User: The target is the beta subunit of an aromatic-ring-hydroxylating dioxygenase from Alphaproteobacteria: MLDQKPDALTADIRAARIAEQVLAMEGRFLDLQDWDAWLDLYAPDCTYWVPIWMDEDTATTDPQSQMSLIYHTSRTGLEERVLRIRTRKSVTAMPLPRTVHMVSNILVVSQSDTEIEGTAAWNVQHYDPRVGKRTSNCGHYEFTLANTAGGWKIARKKVILLDDMLPAVIDFYGL

The starting design is a 67-residue minibinder: RTRLEANAEQVTDYFARQGYALEEEVLDEDEKTGALTLVSDEEIYDVQIFEFSDGGVDLELHPRPNN

Predicted complex (target, then binder):
């Protein structure tokens, strides 16, 4: 990742800053519940994937043939999730939990003029005001950003959970 | 078979490997939803499946004790 050649080092620093900015904006928009701004960070043909741990060592590797908690092959699926929130069709129905997203350890694995691939650590604190309960989820992101006419967008987000199985509802605003 | 049926089969297979048996399955192709009850000696999972227009999936897992 760290490259000592001047031109390659400059490209690595720029890619790291782009990834940091996009992931920070995503977490902020989710915490503000600004769903339109959040959706705009995603490419129309994005994938959004939350695999499940199949055993203590192995998570799902093929979303087409194996179980996932969440899997979408386009931004349209994310738009439908937002619609569910706006129309109160979610099982939880009342006020959403308050959240704070903390994203760190952002590593660029590869980059070009058109794509950035990388990983990050995430930690989200949740507060449910209905019952006064605080919980947290954490894990890792794997991501691809694409340089589009509208700027750098999320083309792929894989959310790897720390936990094997989560209670009840897990959704985009807490991941 | 439909995508909803494929997703339900994947859920059933996942839980079977964990020692759960499928007790009940209700699939609604009009609403694109599924409801499965998966039972072991100690625990029951009620699983809701939602299919989205992009062919995506959402699973909600609701554990409860088998008393």
């Amino acid at each position: 990742m760290l490259d000592q050649k001047p031109d390659a080092l400059t490209a690595d620093i720029r890619a790291a800053r782009i990834a940091e900015q996009v992931l920070a904006m995503e977490g902020r928009f989710l915490d503000l519940q600004d769903w339109d701004a959040w959706l705009d960070l995603y490419a129309p043909d994005c994938t959004y994937w939350v695999p499940i741990w199949m055993d203590e060592d192995t998570a799902t590797t093929d979303p087409q043939s194996q179980m996932s908690l969440i899997y979408h092959t386009s931004r349209t699926g994310l738009e439908e999730r937002v619609l569910r929130i706006r129309t109160r069709k979610s099982v939880t129905a009342m006020p959403l939990p308050r959240t704070v997203h903390m994203v760190s350890n952002i590593l660029v694995v590869s980059q070009s003029d058109t794509e950035i691939e990388g990983t990050a650590a995430w930690n989200v604190q949740h507060y449910d005001p209905r019952v006064g309960k605080r919980t947290s989820n954490c894990g890792h992101y794997e991501f691809t950003l694409a340089n589009t006419a509208g700027g750098w967008k999320i083309a792929r987000k894989k959310v790897i959970l720390l936990d094997d199985m989560l209670p009840a509802v897990i959704d985009f605003y807490g991941l | 078979r439909t995508r909803l049926e494929a997703n339900a089969e994947q859920v059933t297979d996942y839980f079977a490997r964990q020692g759960y048996a499928l007790e009940e399955e209700v699939l609604d192709e009009d609403e694109k939803t599924g409801a499965l009850t998966l039972v072991s000696d100690e625990e029951i999972y009620d699983v809701q499946i939602f299919e989205f227009s992009d062919g995506g999936v959402d699973l909600e897992l609701h554990p409860r004790p088998n008393n």

How does it sit on the target?

Reply: Binder strand 4 pairs its V57 and L59 backbones with target Y71 and L69, while binder D58 forms salt bridges with target R81 and R84. On strand 3, binder F52 rests against target H72, E80 and R81. From helix 1, binder Y14 reaches a hydrophobic patch of target I52, M54, M67 and M165. All structures and outcomes here are computed predictions, untested by experiment.

User: Is there any binding benefit from Y14F, F52Q and D54E?

Reply: None; the set is a predicted liability. Binder F14 lacks the hydroxyl that bonds to the target's W53 backbone, Q52 gives up target E80 and R81, and E54 loses hydrogen bonds to target H72 and T73. The binder also shifts, and the blame cannot be divided among the substitutions. The starting sequence remains the working design.

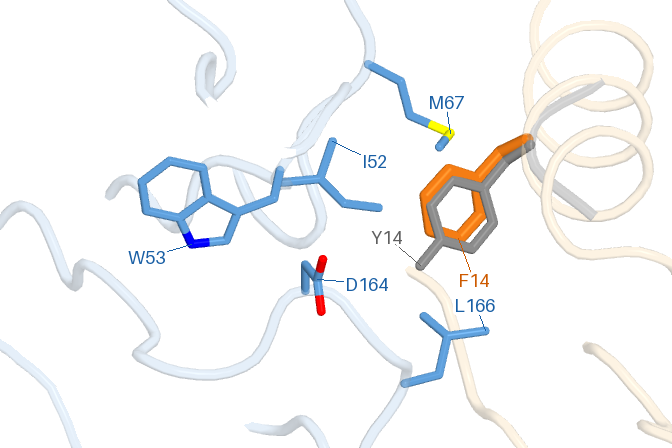
Y14F near target I52, M67 and L166, with the old binder laid onto the new pose (old side chain gray, new orange, target residues blue). In every panel, a dashed line is a polar contact in that particular model; the text follows the consensus of the predictions, so the two can differ.

User: Does the V57F, D58E variant lose affinity for the target?

Reply: No, it gains predicted affinity and becomes the working design. Binder F57 keeps the strand pairing and lays its ring against target S68 and Y71. The longer E58 reaches target I70 and retains the R81 salt bridge, though it loses R84 and approaches the like-charged D171. The added packing may outweigh those costs, but neither substitution is isolated.

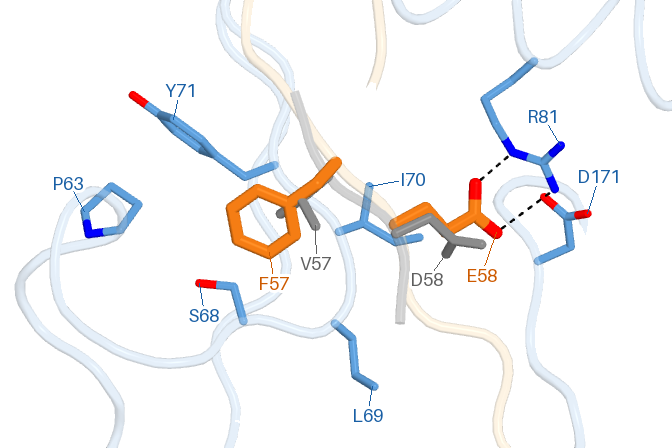
V57F and D58E with target S68, I70, Y71 and R81.

User: Evaluate F52Y, E58D and H62Q against the working design.

Reply: The variant probably matches it and is not kept. Binder Y52 adds a hydrogen bond to target R84, and D58 a salt bridge to the same arginine, while Q62 stays at the fringe. These extra polar contacts bring no evident gain.

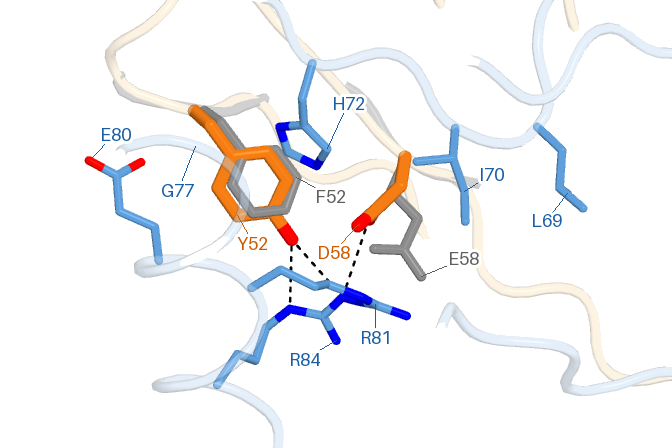
F52Y and E58D with target H72, R81 and R84.

User: Would Y14F alone be expected to raise or lower binding?

Reply: Lower it, most likely, so tyrosine stays. The binder's ring still lies against target I52 and M67, but its hydrogen bond to the target backbone, here at D164, disappears. This suggests that the site favors a hydrogen-bond donor as well as an aromatic ring.

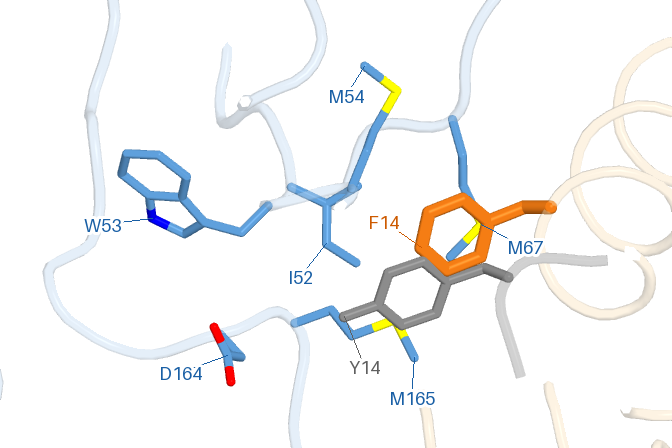
Y14F with target I52, M67, D164 and M165.

User: Would the G56N, H62E variant bind better or worse than the working design?

Reply: Far worse in the prediction, and it is dropped. Binder N56 gains a hydrogen bond to the target's Y71 backbone, but nearby binder D54 loses its bonds to target T73 and S74. Binder E62 has no lasting contact. Glycine may permit a backbone shape that the adjoining loop needs, although the paired substitution leaves that uncertain.

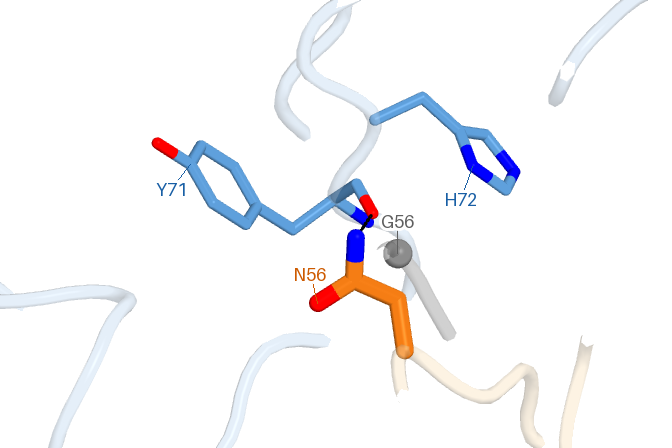
G56N beside target Y71 and H72.

User: Is there any binding benefit from Q18S with F52W?

Reply: None; the pair is a large predicted liability and is discarded. Binder position 18 has no stable contact before or after, and W52 meets the same target residues as phenylalanine. Binder E60 loses a salt bridge with target R88, but the contacts do not explain so large a drop.

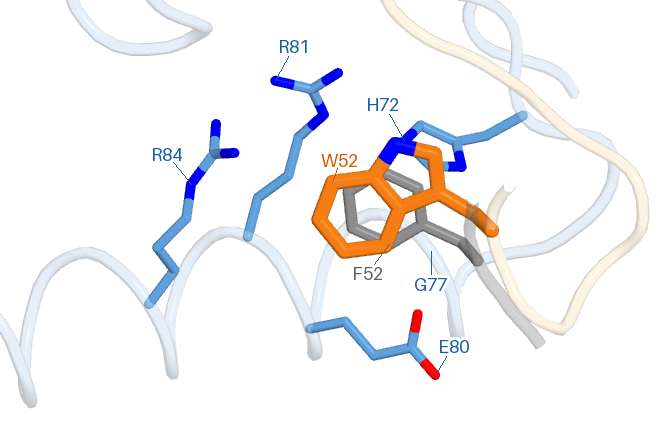
F52W with target H72, E80, R81 and R84.

User: Does the L61R variant lose affinity?

Reply: Yes, much predicted affinity is lost, so leucine stays. Binder L61 nestles against target L69 and L166, whereas arginine leaves both and lies along M165. A charged group probably suits this hydrophobic surface poorly, having no partner to compensate for shedding its water.

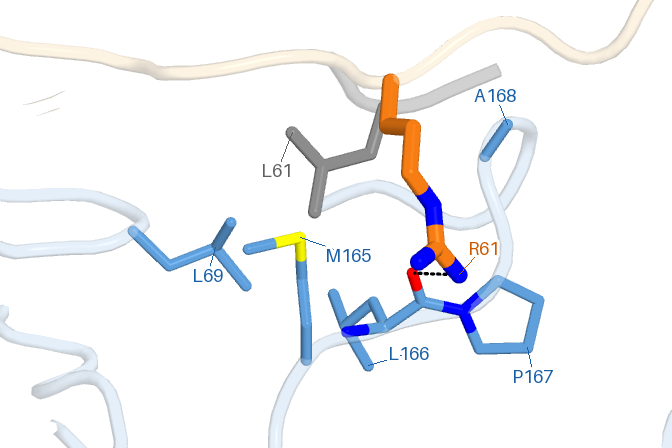
L61R with target L69, M165 and L166.

User: How do Q18R, F52Y and D54E together compare with the working design?

Reply: They probably outperform it, and all are carried forward. Binder R18 reaches the target's M54 backbone and L166, where glutamine has no lasting hold. Binder Y52 hydrogen-bonds to target R84, and E54 keeps the loop attached to target T73 and S74. R18 is a plausible contributor, but this step cannot assign the credit.

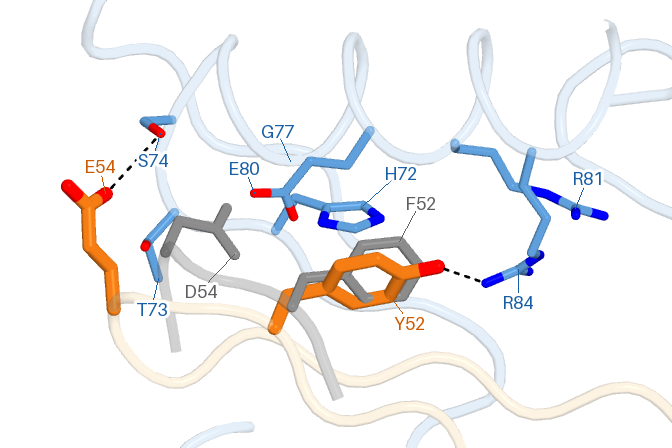
F52Y and D54E with target T73, S74 and R84.

User: Would V11F, E54G and E58K be expected to raise or lower binding?

Reply: Lower it, most likely, and none is kept. The binder sits differently, with F11 against target M54 instead of M67, and G54 detached from target T73 and S74. Binder K58 replaces salt bridges to target R81 and R84 with a positive charge beside R81. Repulsion, added bulk and a looser loop could each contribute.

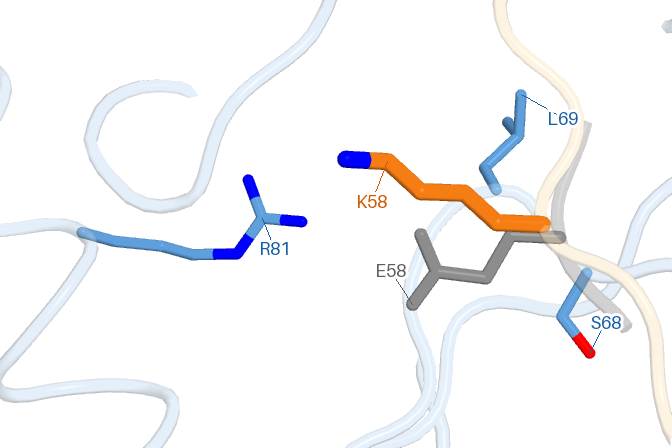
E58K near target S68, L69 and R81, with the old binder laid onto the new pose.

User: Would Q10N bind better or worse?

Reply: Better, as modelled, and it joins the working design. Binder Q10 hydrogen-bonds to the target backbone at S65 and M67, while the shorter asparagine bonds at Q64. Binder Y14 also regains contact with target W53 and M54, so the shorter amide may let helix 1 settle more favorably in this design.

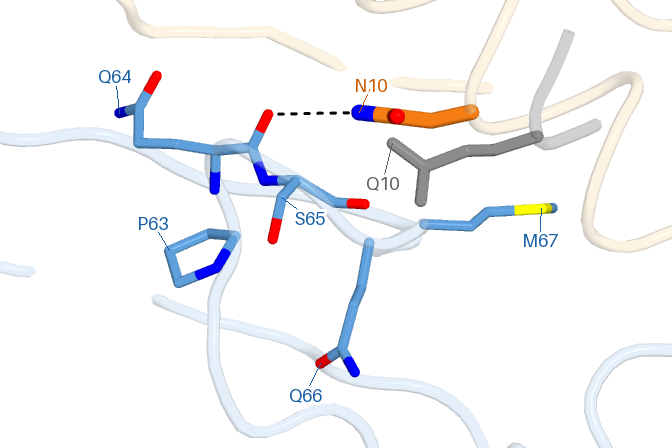
Q10N beside target Q64, S65, Q66 and M67.

User: Is there any binding benefit from V11A, Y14W and R17V?

Reply: Yes, a predicted benefit, and the set is adopted. Binder W14 covers target I52, M54 and M67, and its indole NH can donate to the W53 backbone as tyrosine's hydroxyl does. Binder A11 still touches target M67, while V17 gives up only a glancing contact. Alanine may make room for the larger ring, though their effects are not separated.

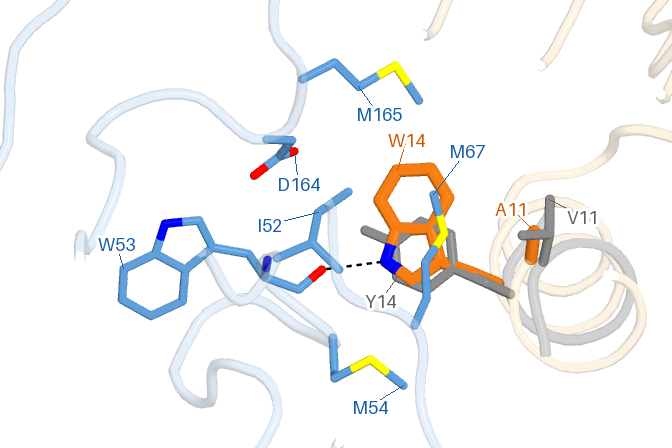
V11A and Y14W with target I52, W53, M54 and M67.

User: Does the Y45M, G56L, L61M variant lose affinity?

Reply: Yes, the predicted loss is large, and the variant is set aside. In the working design, Y45 grazes target M165, G56 skims target Y71 and H72, and L61 rests on target M67 and L69. The variant cannot be placed reliably, so there are no new contacts to explain the loss. Replacing the glycine is again one suspect.

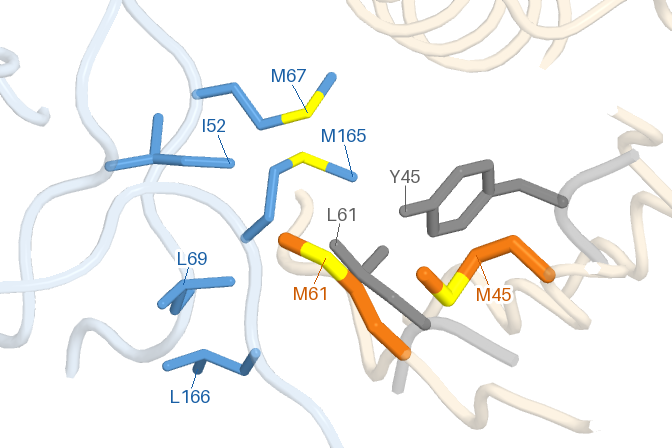
Y45M and L61M with target M67, L69 and M165.

User: Evaluate E60Y against the working design.

Reply: It probably matches it, and glutamate stays. Binder E60 forms salt bridges with target R81 and R88 but lies near the acidic D171. Tyrosine instead hydrogen-bonds to target R84 and leans on R84 and V169, apparently an even trade.

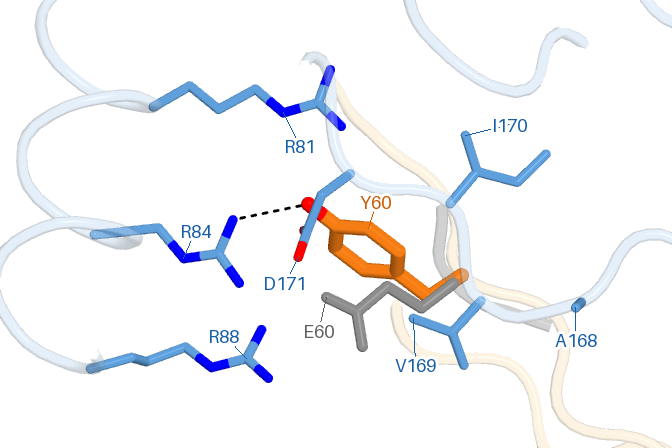
E60Y with target R81, R84, R88 and V169.

User: Would E54D be expected to raise or lower binding?

Reply: Neither; predicted binding is unchanged, so E54 remains. Either acid lets the binder loop hydrogen-bond to target T73 and S74. Aspartate adds backbone bonds there and touches target G77, without apparent advantage.

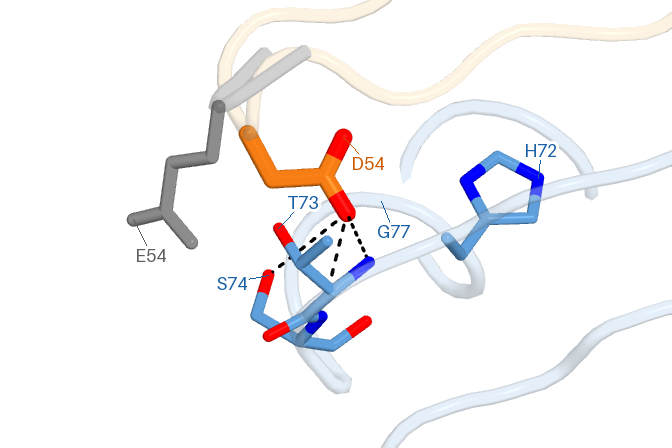
E54D with target T73, S74 and G77.

User: Would the Y52A, E58H variant bind better or worse?

Reply: Far worse, by prediction, and it is rejected. Binder A52 is too small to cover target H72, E80 and R81 as the ring does. Binder H58 hydrogen-bonds to target R81 and R84 but lacks glutamate's salt bridge. Lost packing and lost charge pairing may both matter.

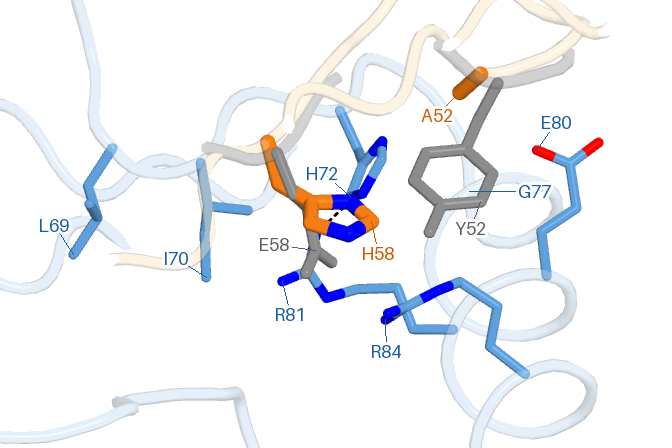
Y52A and E58H with target H72, E80, R81 and R84.

User: Is there any binding benefit from R3S with N10Q?

Reply: No benefit and no harm are predicted, and the working design stands. Binder S3 loses arginine's hold on target Q64, while Q10 reproduces asparagine's contacts, including the bond to the target's Q64 backbone. Asparagine's earlier advantage may therefore depend on the surrounding sequence.

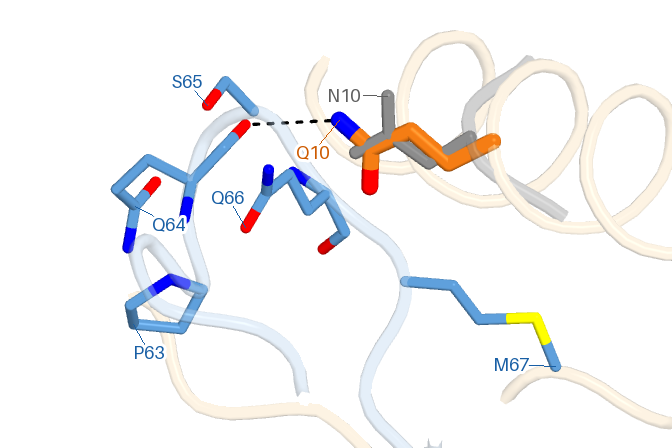
N10Q beside target Q64, S65, Q66 and M67.

User: Does the E58D, L59I, E60T variant lose affinity?

Reply: No, predicted affinity is preserved, though the set is not adopted. Binder D58 still meets target I70 and R81, and I59 keeps both the packing against target M67 and the backbone pairing with L69. Binder T60 exchanges salt bridges for contact with target V169, again suggesting a tolerant position.

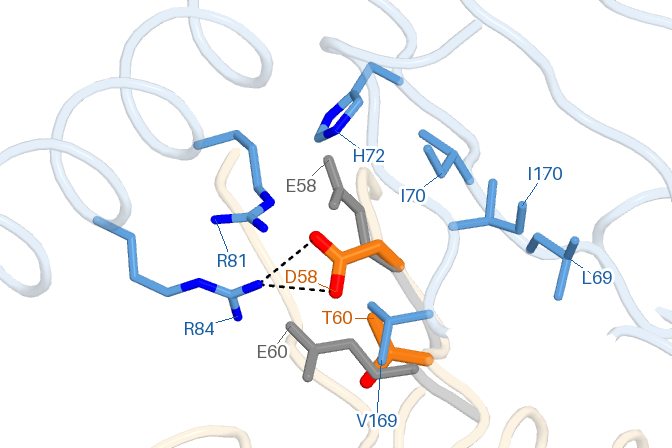
E58D and E60T with target I70, R81 and V169.

User: Which design comes out best overall?

Reply: The one carrying Q10N, V11A, Y14W, R17V, Q18R, F52Y, D54E, V57F and D58E, which has a confidently modelled interface and is predicted to bind far better than the start: RTRLEANAENATDWFAVRGYALEEEVLDEDEKTGALTLVSDEEIYDVQIFEYSEGGFELELHPRPNN

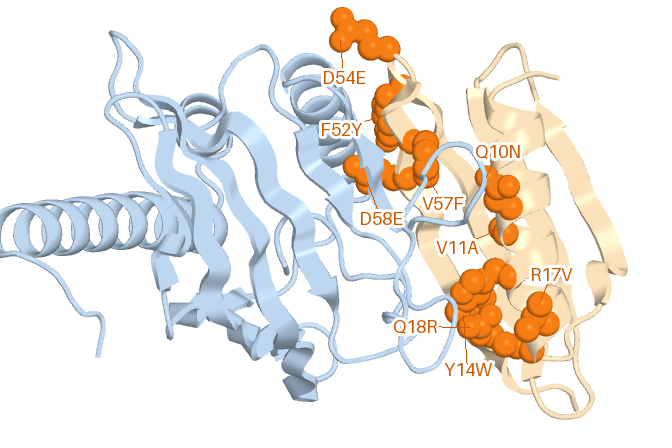
The final complex, with the target pale blue, the binder pale orange and side chains that differ from the start as orange spheres.

User: What does this target want from a binder?

Reply: The predictions favor a binder strand paired with target L69 and Y71, bearing hydrophobic side chains: phenylalanine at 57, leucine or isoleucine at 59, and leucine at 61. Facing target R81, they favor phenylalanine or tyrosine at binder 52 and an acid at 58, while either acid at binder 54 holds the loop against target T73 and S74.

On helix 1, binder 14 does best as an aromatic that can donate a hydrogen bond, accompanied by an amide at 10, a small side chain at 11 and arginine at 18. Binder 60 accepts varied chemistry.

The clearest things to avoid in the binder are removing the donor at 14 and putting arginine at 61. Replacing G56, placing alanine, glutamine or tryptophan at 52, and giving up the acid at 58 also look unfavorable, though that evidence comes only from combined substitutions.